Q: The target is an S24 family peptidase from Rhodobacterales, with this sequence: MRHSLKASPSQLRIMHVEGDSMAPTLLNGDTVLVDMARRAPNPPGIFVLDDGIGLVAKRLEHIPNSDPPGVRVISDNKHYPEYERTADEIHIVGRIRWFAREI

The starting minibinder has this sequence: SEESNFDYVAELEKMLDKLENGELVFGPLDEDEEELIEFIKELEAALEEEEEEEEEEDDEERRLRRRLLRTLIRLARKNKNVMAMGKVRA

The two are predicted to dock like this:
């Protein structure tokens, strides 16, 4: 049974983007709002992951018909590799809901 | 344990000012307009719950959380308007 999720201020984080692995979708210096209550990779979207070294932003897609369930981890900057993980290999911190960029 | 000193409201208020001056690009990443509206409804529901649980002893942190929620709602609604205008520009 699925619990209805509501936004909670204690589950929202503002983070600053460093680097270019999600260019052009997210650029160095962008500000993002992270919703830590939304940690499922469905629907597809951009998430903050804890990769054991630090926090990184990546696009996640569920891999259909995978057993065990798998997730494709995608950099929007195609100079960076994409890779696959099982759901239990990945630590999703939260979904990025929107961005702000100074011009 | 101490409460967080981070003032999300001040950051969001600066973003609102820059958005109004045309100095900020702001938008959802992978949500359509329906999900943005639902997000706003989620924030409004959370704000109503916070207003019902007012406590004198934790008043400062609770006030900041309520300000955060109100500022996020205003920003999200302003972003919806800017997105509509941006579609015309695009």
């Amino acid at each position: 049974m699925r619990h209805s999720l509501k936004a909670s201020p204690s589950q929202l984080r503002i983070m600053h983007v460093e680097g270019d692995s999600m260019a052009p979708t997210l650029l160095n210096g962008d500000t993002v709002l992270v919703d830590m209550a939304r940690r499922a990779p469905n629907p597809p979207g951009i998430f903050v992951l804890d990769d054991g070294i630090g926090l990184v932003a990546k696009r996640l897609e569920h891999i259909p018909n995978s057993d065990p369930p798998g997730v494709r981890v995608i950099s929007d900057n195609k100079h960076y590799p994409e890779y696959e993980r099982t759901a239990d290999e990945i630590h999703i911190v939260g979904r990025i809901r929107w961005f702000a960029r100074e011009i | 344990s101490e409460e967080s000193n981070f003032d999300y409201v001040a950051e969001l208020e600066k973003m609102l000012d820059k958005l109004e001056n045309g100095e900020l690009v702001f938008g959802p990443l992978d949500e359509d307009e329906e999900e943005l509206i639902e997000f706003i409804k989620e924030l409004e529901a959370a704000l109503e719950e916070e207003e019902e649980e007012e406590e004198e002893e934790d008043d400062e942190e609770r006030r900041l959380r309520r300000r955060l929620l109100r500022t996020l709602i205003r920003l999200a609604r302003k972003n919806k308007n800017v997105m509509a205008m941006g579609k015309v520009r695009a």

All structures and binding outcomes here are computed predictions, not measurements.

What does G22V do to the binder?

A: It gives a predicted loss, so the parent sequence keeps Gly22. This loop residue only grazes target Ile103, and with valine the binder cannot be placed reliably. The loop may need a backbone shape that glycine adopts more easily than a branched residue.

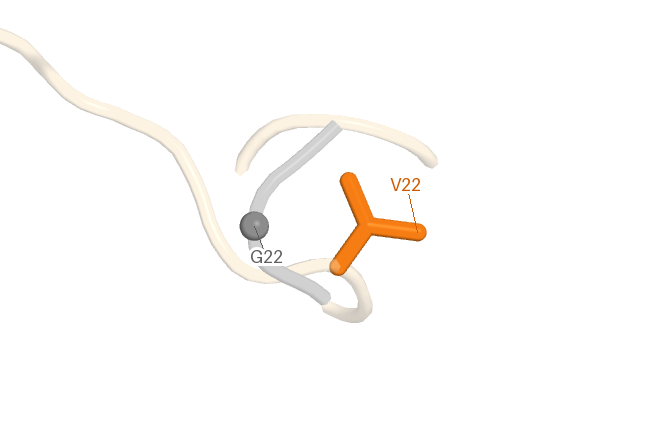
G22V laid onto the parent's pose, with old in gray and new in orange; target residues, blue in close-ups, are too distant to appear. Each close-up shows one of several predicted models, with close polar atoms joined by dashes; the text counts only contacts that most of the models share.

Q: What about M15F/L19I?

A: This variant comes out far ahead in the prediction and becomes the parent sequence. In the binder's first helix, Met15 hardly reaches target Thr31, whereas Phe15 rests against target Ile14, Thr31 and Ala100. Position 19 makes no lasting contact with either side chain. Binder Tyr8 gains a hydrogen bond to the backbone of target Ile14, while binder Lys18 stops packing against target Glu102 and binder Asp30 loses its salt bridge to target Arg95. The ring plausibly fills a mostly nonpolar patch, but the changes come together, so neither earns sole credit.

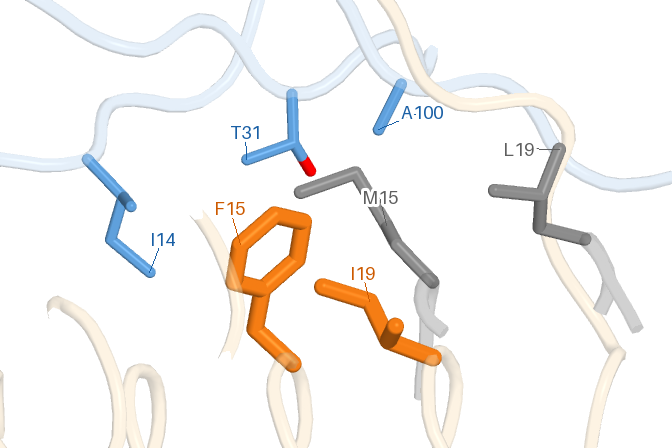
M15F/L19I with target Ile14, Thr31 and Ala100, the old binder laid onto the new pose.

Q: How does G27M fare on that background?

A: It brings a large predicted gain and joins the parent sequence. Gly27, in the binder's strand, forms a backbone hydrogen bond with target Phe99. Met27 keeps that bond and lays its side chain against the same residue, probably covering hydrophobic surface that glycine leaves bare. Nearby, binder Phe26 picks up target Leu33, and binder Leu29 favors target Ile46 over Ile96.

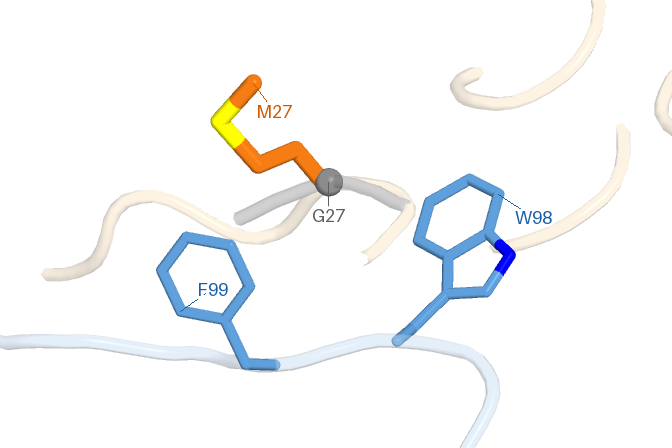
G27M beside target Trp98 and Phe99.

Q: And L12I?

A: The predicted effect is strongly negative, so the binder keeps Leu12. From the first helix, leucine sits against target Ile14, which isoleucine only brushes. Binder Tyr8 also loses its packing and hydrogen bond with that residue, and binder Glu11 loses its hydrogen bond to target His16. Branching closer to the backbone may disturb how this whole helix face fits.

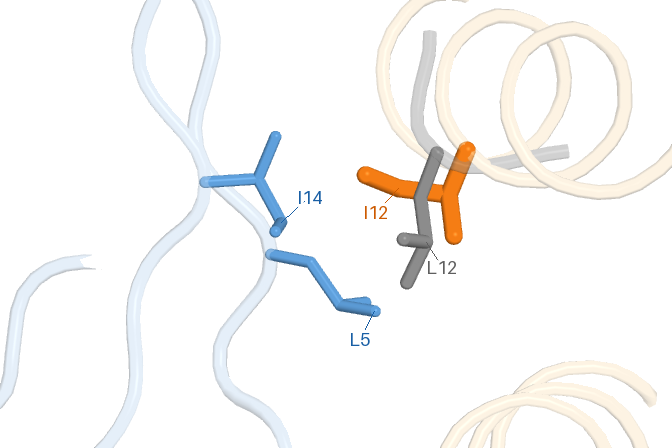
L12I with target Leu5 and Ile14.

Q: What happens with L36V?

A: It comes out behind in the prediction and is dropped. In the binder's second helix, Val36 actually meets target Trp98 more fully than Leu36 does. However, binder Leu72 and Leu75 lose that tryptophan, and binder Phe26 loses target Leu33. These losses seem to outweigh the new contacts, which include binder Phe39 against target Leu33.

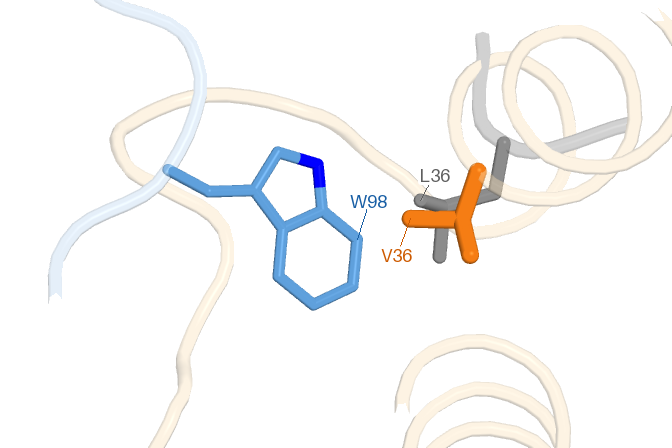
L36V next to target Trp98.

Q: What does F26M do?

A: The predicted effect is neutral, and the parent sequence stands. Phe26, in the binder's strand, lies against target Leu33, Trp98, Phe99 and Ala100. Methionine keeps all but Phe99, although binder Leu72 also loses target Trp98. A flexible hydrophobic chain can apparently stand in for the ring here.

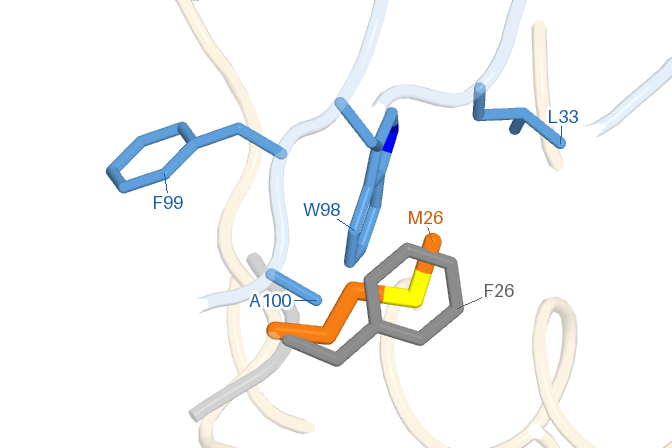
F26M among target Leu33, Trp98, Phe99 and Ala100.

Q: How about L24M?

A: It comes out level in the prediction and is not kept. Leu24, in the binder's strand, contacts target Arg101 and Glu102, and methionine also reaches Ala100. The added contact brings no evident benefit, suggesting that leucine already covers the useful surface.

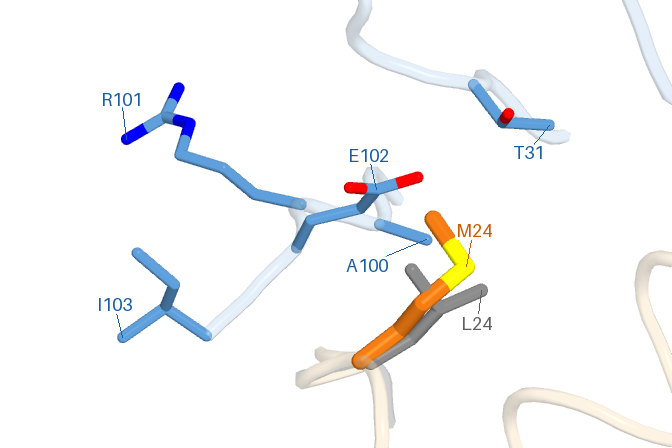
L24M with target Thr31, Ala100, Arg101, Glu102 and Ile103.

Q: And V25E?

A: There is no predicted gain or loss, so the binder retains Val25. Either residue makes a backbone hydrogen bond with target Arg101 and leans on target Ile103. This strand position probably works mainly through its backbone, and the new charge finds no salt bridge.

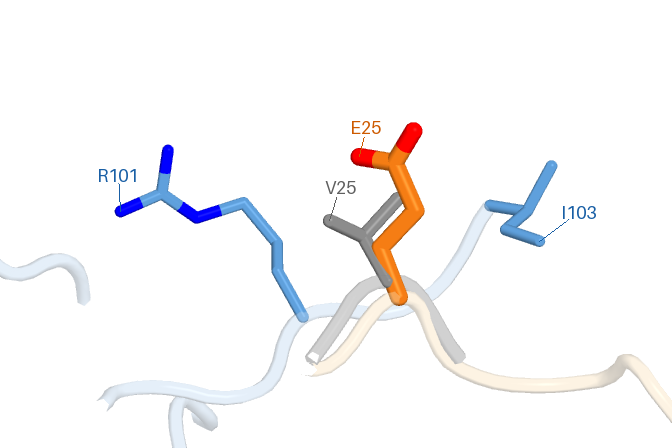
V25E beside target Arg101 and Ile103.

Q: What follows from N79R?

A: The prediction is essentially unchanged, as is the parent sequence. Asn79, in the binder's third helix, skims target Trp98, while arginine has no consistent partner. So faint a contact seems dispensable.

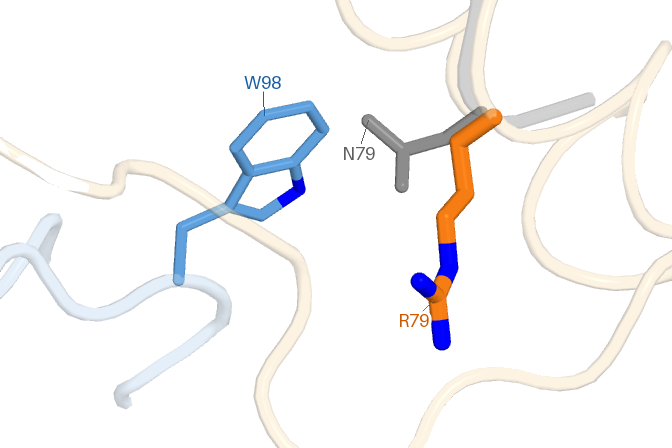
N79R near target Trp98.

Q: What is the effect of E35D?

A: The predicted effect is again neutral, and the change is left out. Glutamate and aspartate in this part of the binder's second helix both make only glancing contact with target Arg97, so shortening the chain likely gives up little.

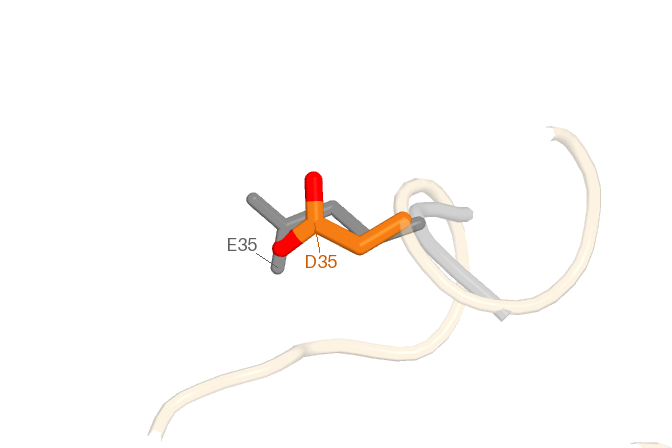
E35D, with no target residue near enough to show.

Q: How does E11Q/F15M compare?

A: It produces a large predicted loss and is discarded. In the binder's first helix, Glu11 hydrogen bonds to target His16, which Gln11 scarcely contacts. Met15 keeps target Ile14 but loses the Thr31 and Ala100 contacts that phenylalanine makes. Binder Tyr8 also loses its packing against target Arg13 and its bond to the Ile14 backbone. This fits a preference for the ring at position 15, though either change could contribute.

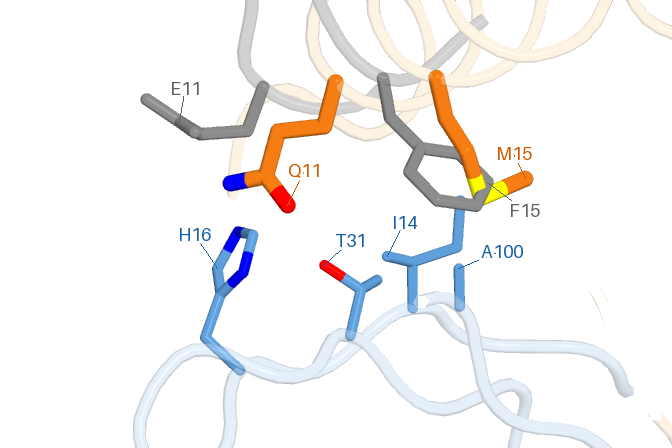
E11Q/F15M with target Ile14, His16, Thr31 and Ala100.

Q: What about E23R?

A: It ties with the parent sequence in the prediction and is not adopted. This binder loop residue bonds to target Ile103 backbone to backbone both before and after, which may explain why reversing its charge matters so little.

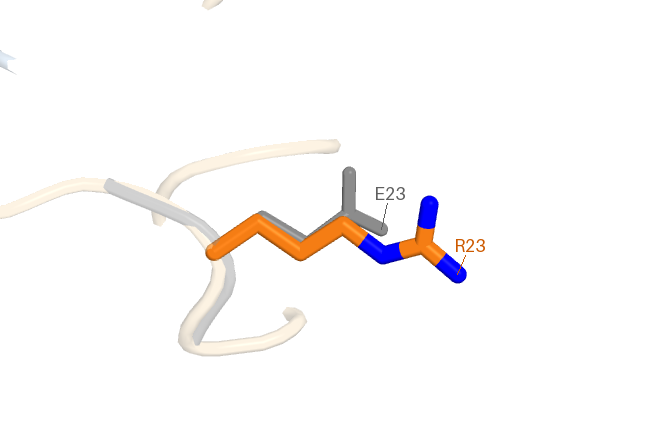
E23R, with no target residue in drawing range.

Q: And V25E/L43F?

A: This variant falls far behind in the prediction and is set aside. Binder Glu25 preserves valine's contacts with target Arg101 and Ile103. In the binder's second helix, Phe43 presses on target Leu12, which Leu43 only grazes. The binder shifts, and its Phe26, Phe39 and Leu72 lose their packing against target Phe99, Arg97 and Trp98, respectively. Since V25E alone is neutral, the bulkier residue at 43 is the likely cause.

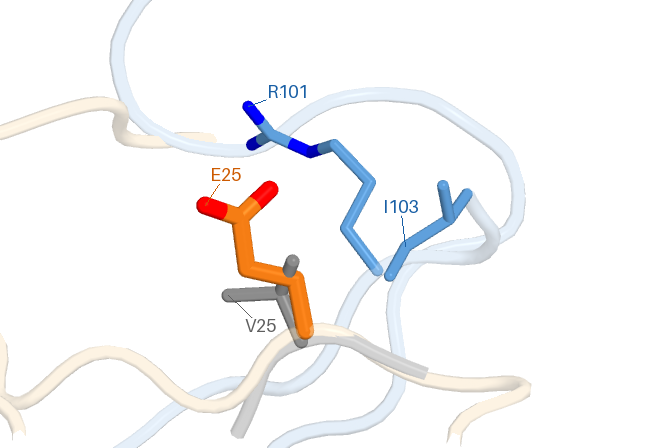
The V25E change of this pair, with target Arg101 and Ile103.

Q: What does Y8F do?

A: The predicted effect is negative, so Tyr8 stays in the binder's first helix. Tyrosine lies against target Arg13 and Ile14 and hydrogen bonds to the Ile14 backbone, while phenylalanine holds no stable contact. Binder Glu11 also loses its bond to target His16, and binder Leu12 its packing against target Ile14. The hydroxyl appears to anchor this stretch of helix.

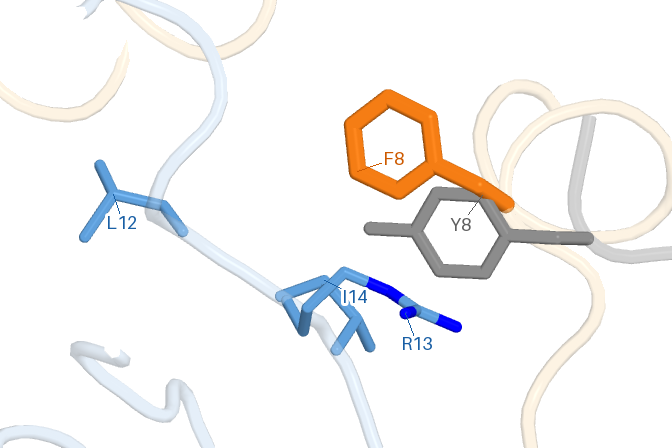
Y8F with target Leu12, Arg13 and Ile14.

Q: How does F15D/E23R turn out?

A: The predicted loss is large, and neither change is kept. Binder Asp15 trades the ring's contacts with target Ile14, Thr31 and Ala100 for packing and a hydrogen bond with target His16, while binder Glu11 loses its own bond to that histidine. Binder Arg23 retains the backbone bond to target Ile103. E23R alone is neutral, which points to F15D: a short, charged side chain probably cannot cover this mostly nonpolar patch.

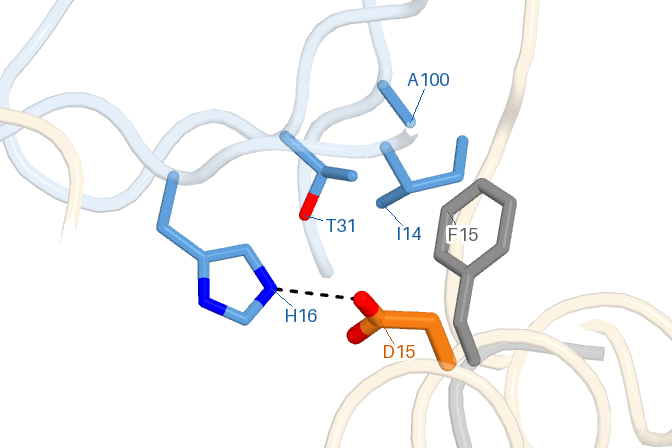
F15D with target Ile14, His16, Thr31 and Ala100.

Q: What about E11D/N79R?

A: It comes out about even in the prediction, leaving the parent sequence in place. Binder Asp11 keeps glutamate's hydrogen bond to target His16 and also nestles against it, while binder Arg79 gives up asparagine's faint contact with target Trp98. An acid of either length seems to suit the histidine.

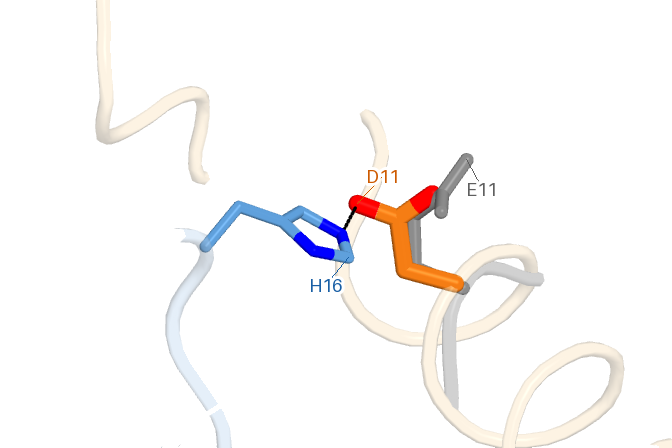
E11D beside target His16.

Q: And S4E/V25E?

A: The predicted effect is negligible, so neither is carried forward. Binder position 4 lies in a loop and has no persistent target contact as serine or glutamate. Binder Glu25 again matches valine, bonding to the backbone of target Arg101 and touching Ile103.

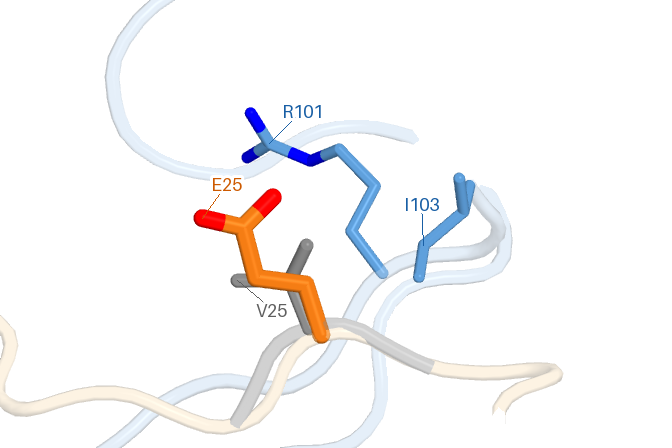
V25E from this variant, shown with target Arg101 and Ile103.

Q: What does V25E/N79R give?

A: Neither a gain nor a loss is predicted, and the parent sequence holds. Binder position 25 keeps its contacts with target Arg101 and Ile103, and position 79 loses only its light touch on target Trp98. The pair behaves as each change does alone.

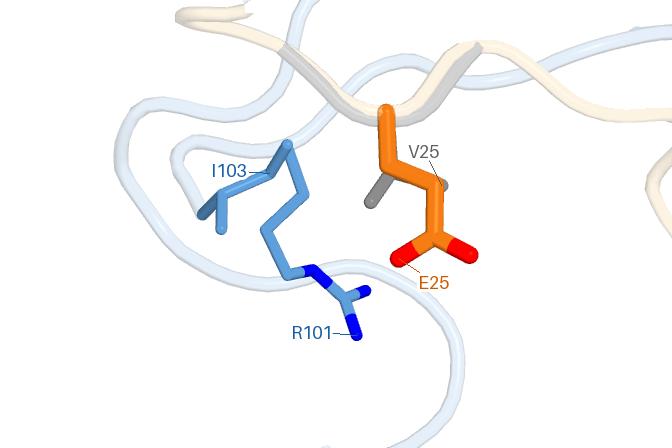
Target Arg101 and Ile103 around the V25E change.

Q: How about L24M/F26M?

A: It is level in the prediction and is not taken up. Along the binder's strand, Met24 adds target Ala100 to Arg101 and Glu102, while Met26 keeps target Leu33, Trp98 and Ala100 but loses Phe99. Binder Leu72 loses target Trp98, as with F26M alone. The strand seems to tolerate both hydrophobic replacements at once.

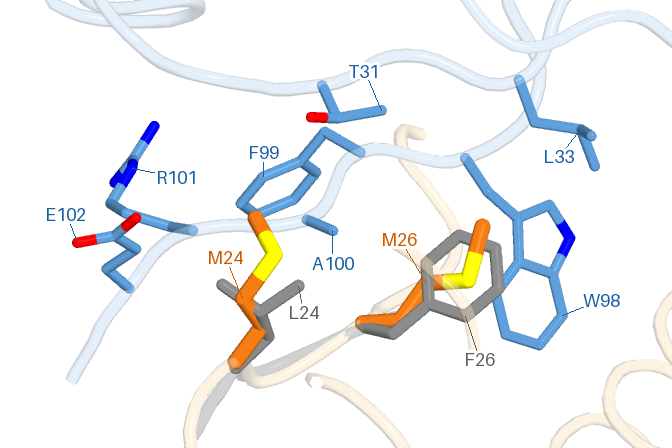
L24M/F26M with target Thr31, Leu33 and the stretch from Trp98 to Glu102.

Q: Which design is best overall?

A: The binder carrying M15F/L19I/G27M, which comes out far ahead of the start in the prediction and has a confidently modelled interface. Its sequence is: SEESNFDYVAELEKFLDKIENGELVFMPLDEDEEELIEFIKELEAALEEEEEEEEEEDDEERRLRRRLLRTLIRLARKNKNVMAMGKVRA

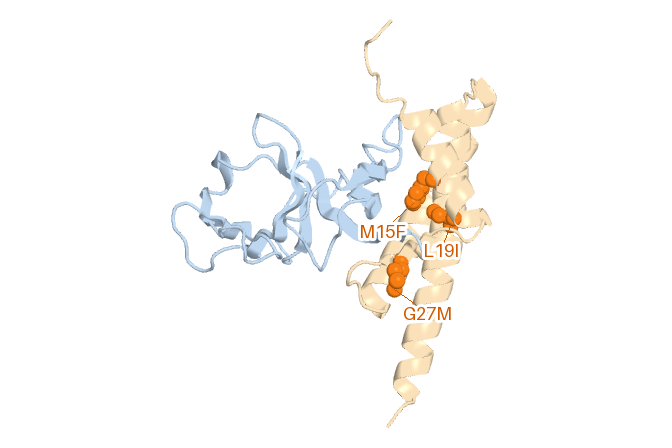
The whole complex, with the target pale blue, the binder pale orange and the M15F/L19I/G27M side chains as orange spheres.

Q: What does this target want from a binder?

A: The predictions favor a strand that pairs with the target's final strand, with backbone hydrogen bonds from binder positions 23, 25, 27 and 29 to target Ile103, Arg101, Phe99 and Arg97. Methionine is much preferred to glycine at 27, where it covers target Phe99. Leucine or methionine serves at 24 and phenylalanine or methionine at 26, while 23 and 25 tolerate charge.

On the binder's first helix, they favor Tyr8 with its hydroxyl, Leu12 and Phe15 gathered around target Ile14, plus an acid at 11 facing target His16. In the best model, binder Phe39, Leu72 and Leu75 help surround target Trp98 with hydrophobic side chains, and binder Glu31 and Glu42 form salt bridges with target Arg97.

The predictions argue against the beta-branched replacements L12I, G22V and L36V, against removing the hydroxyl at 8, and probably against aspartate at 15 or a bulky ring at 43. They favor added packing only when the first helix and the cluster around target Trp98 stay in place.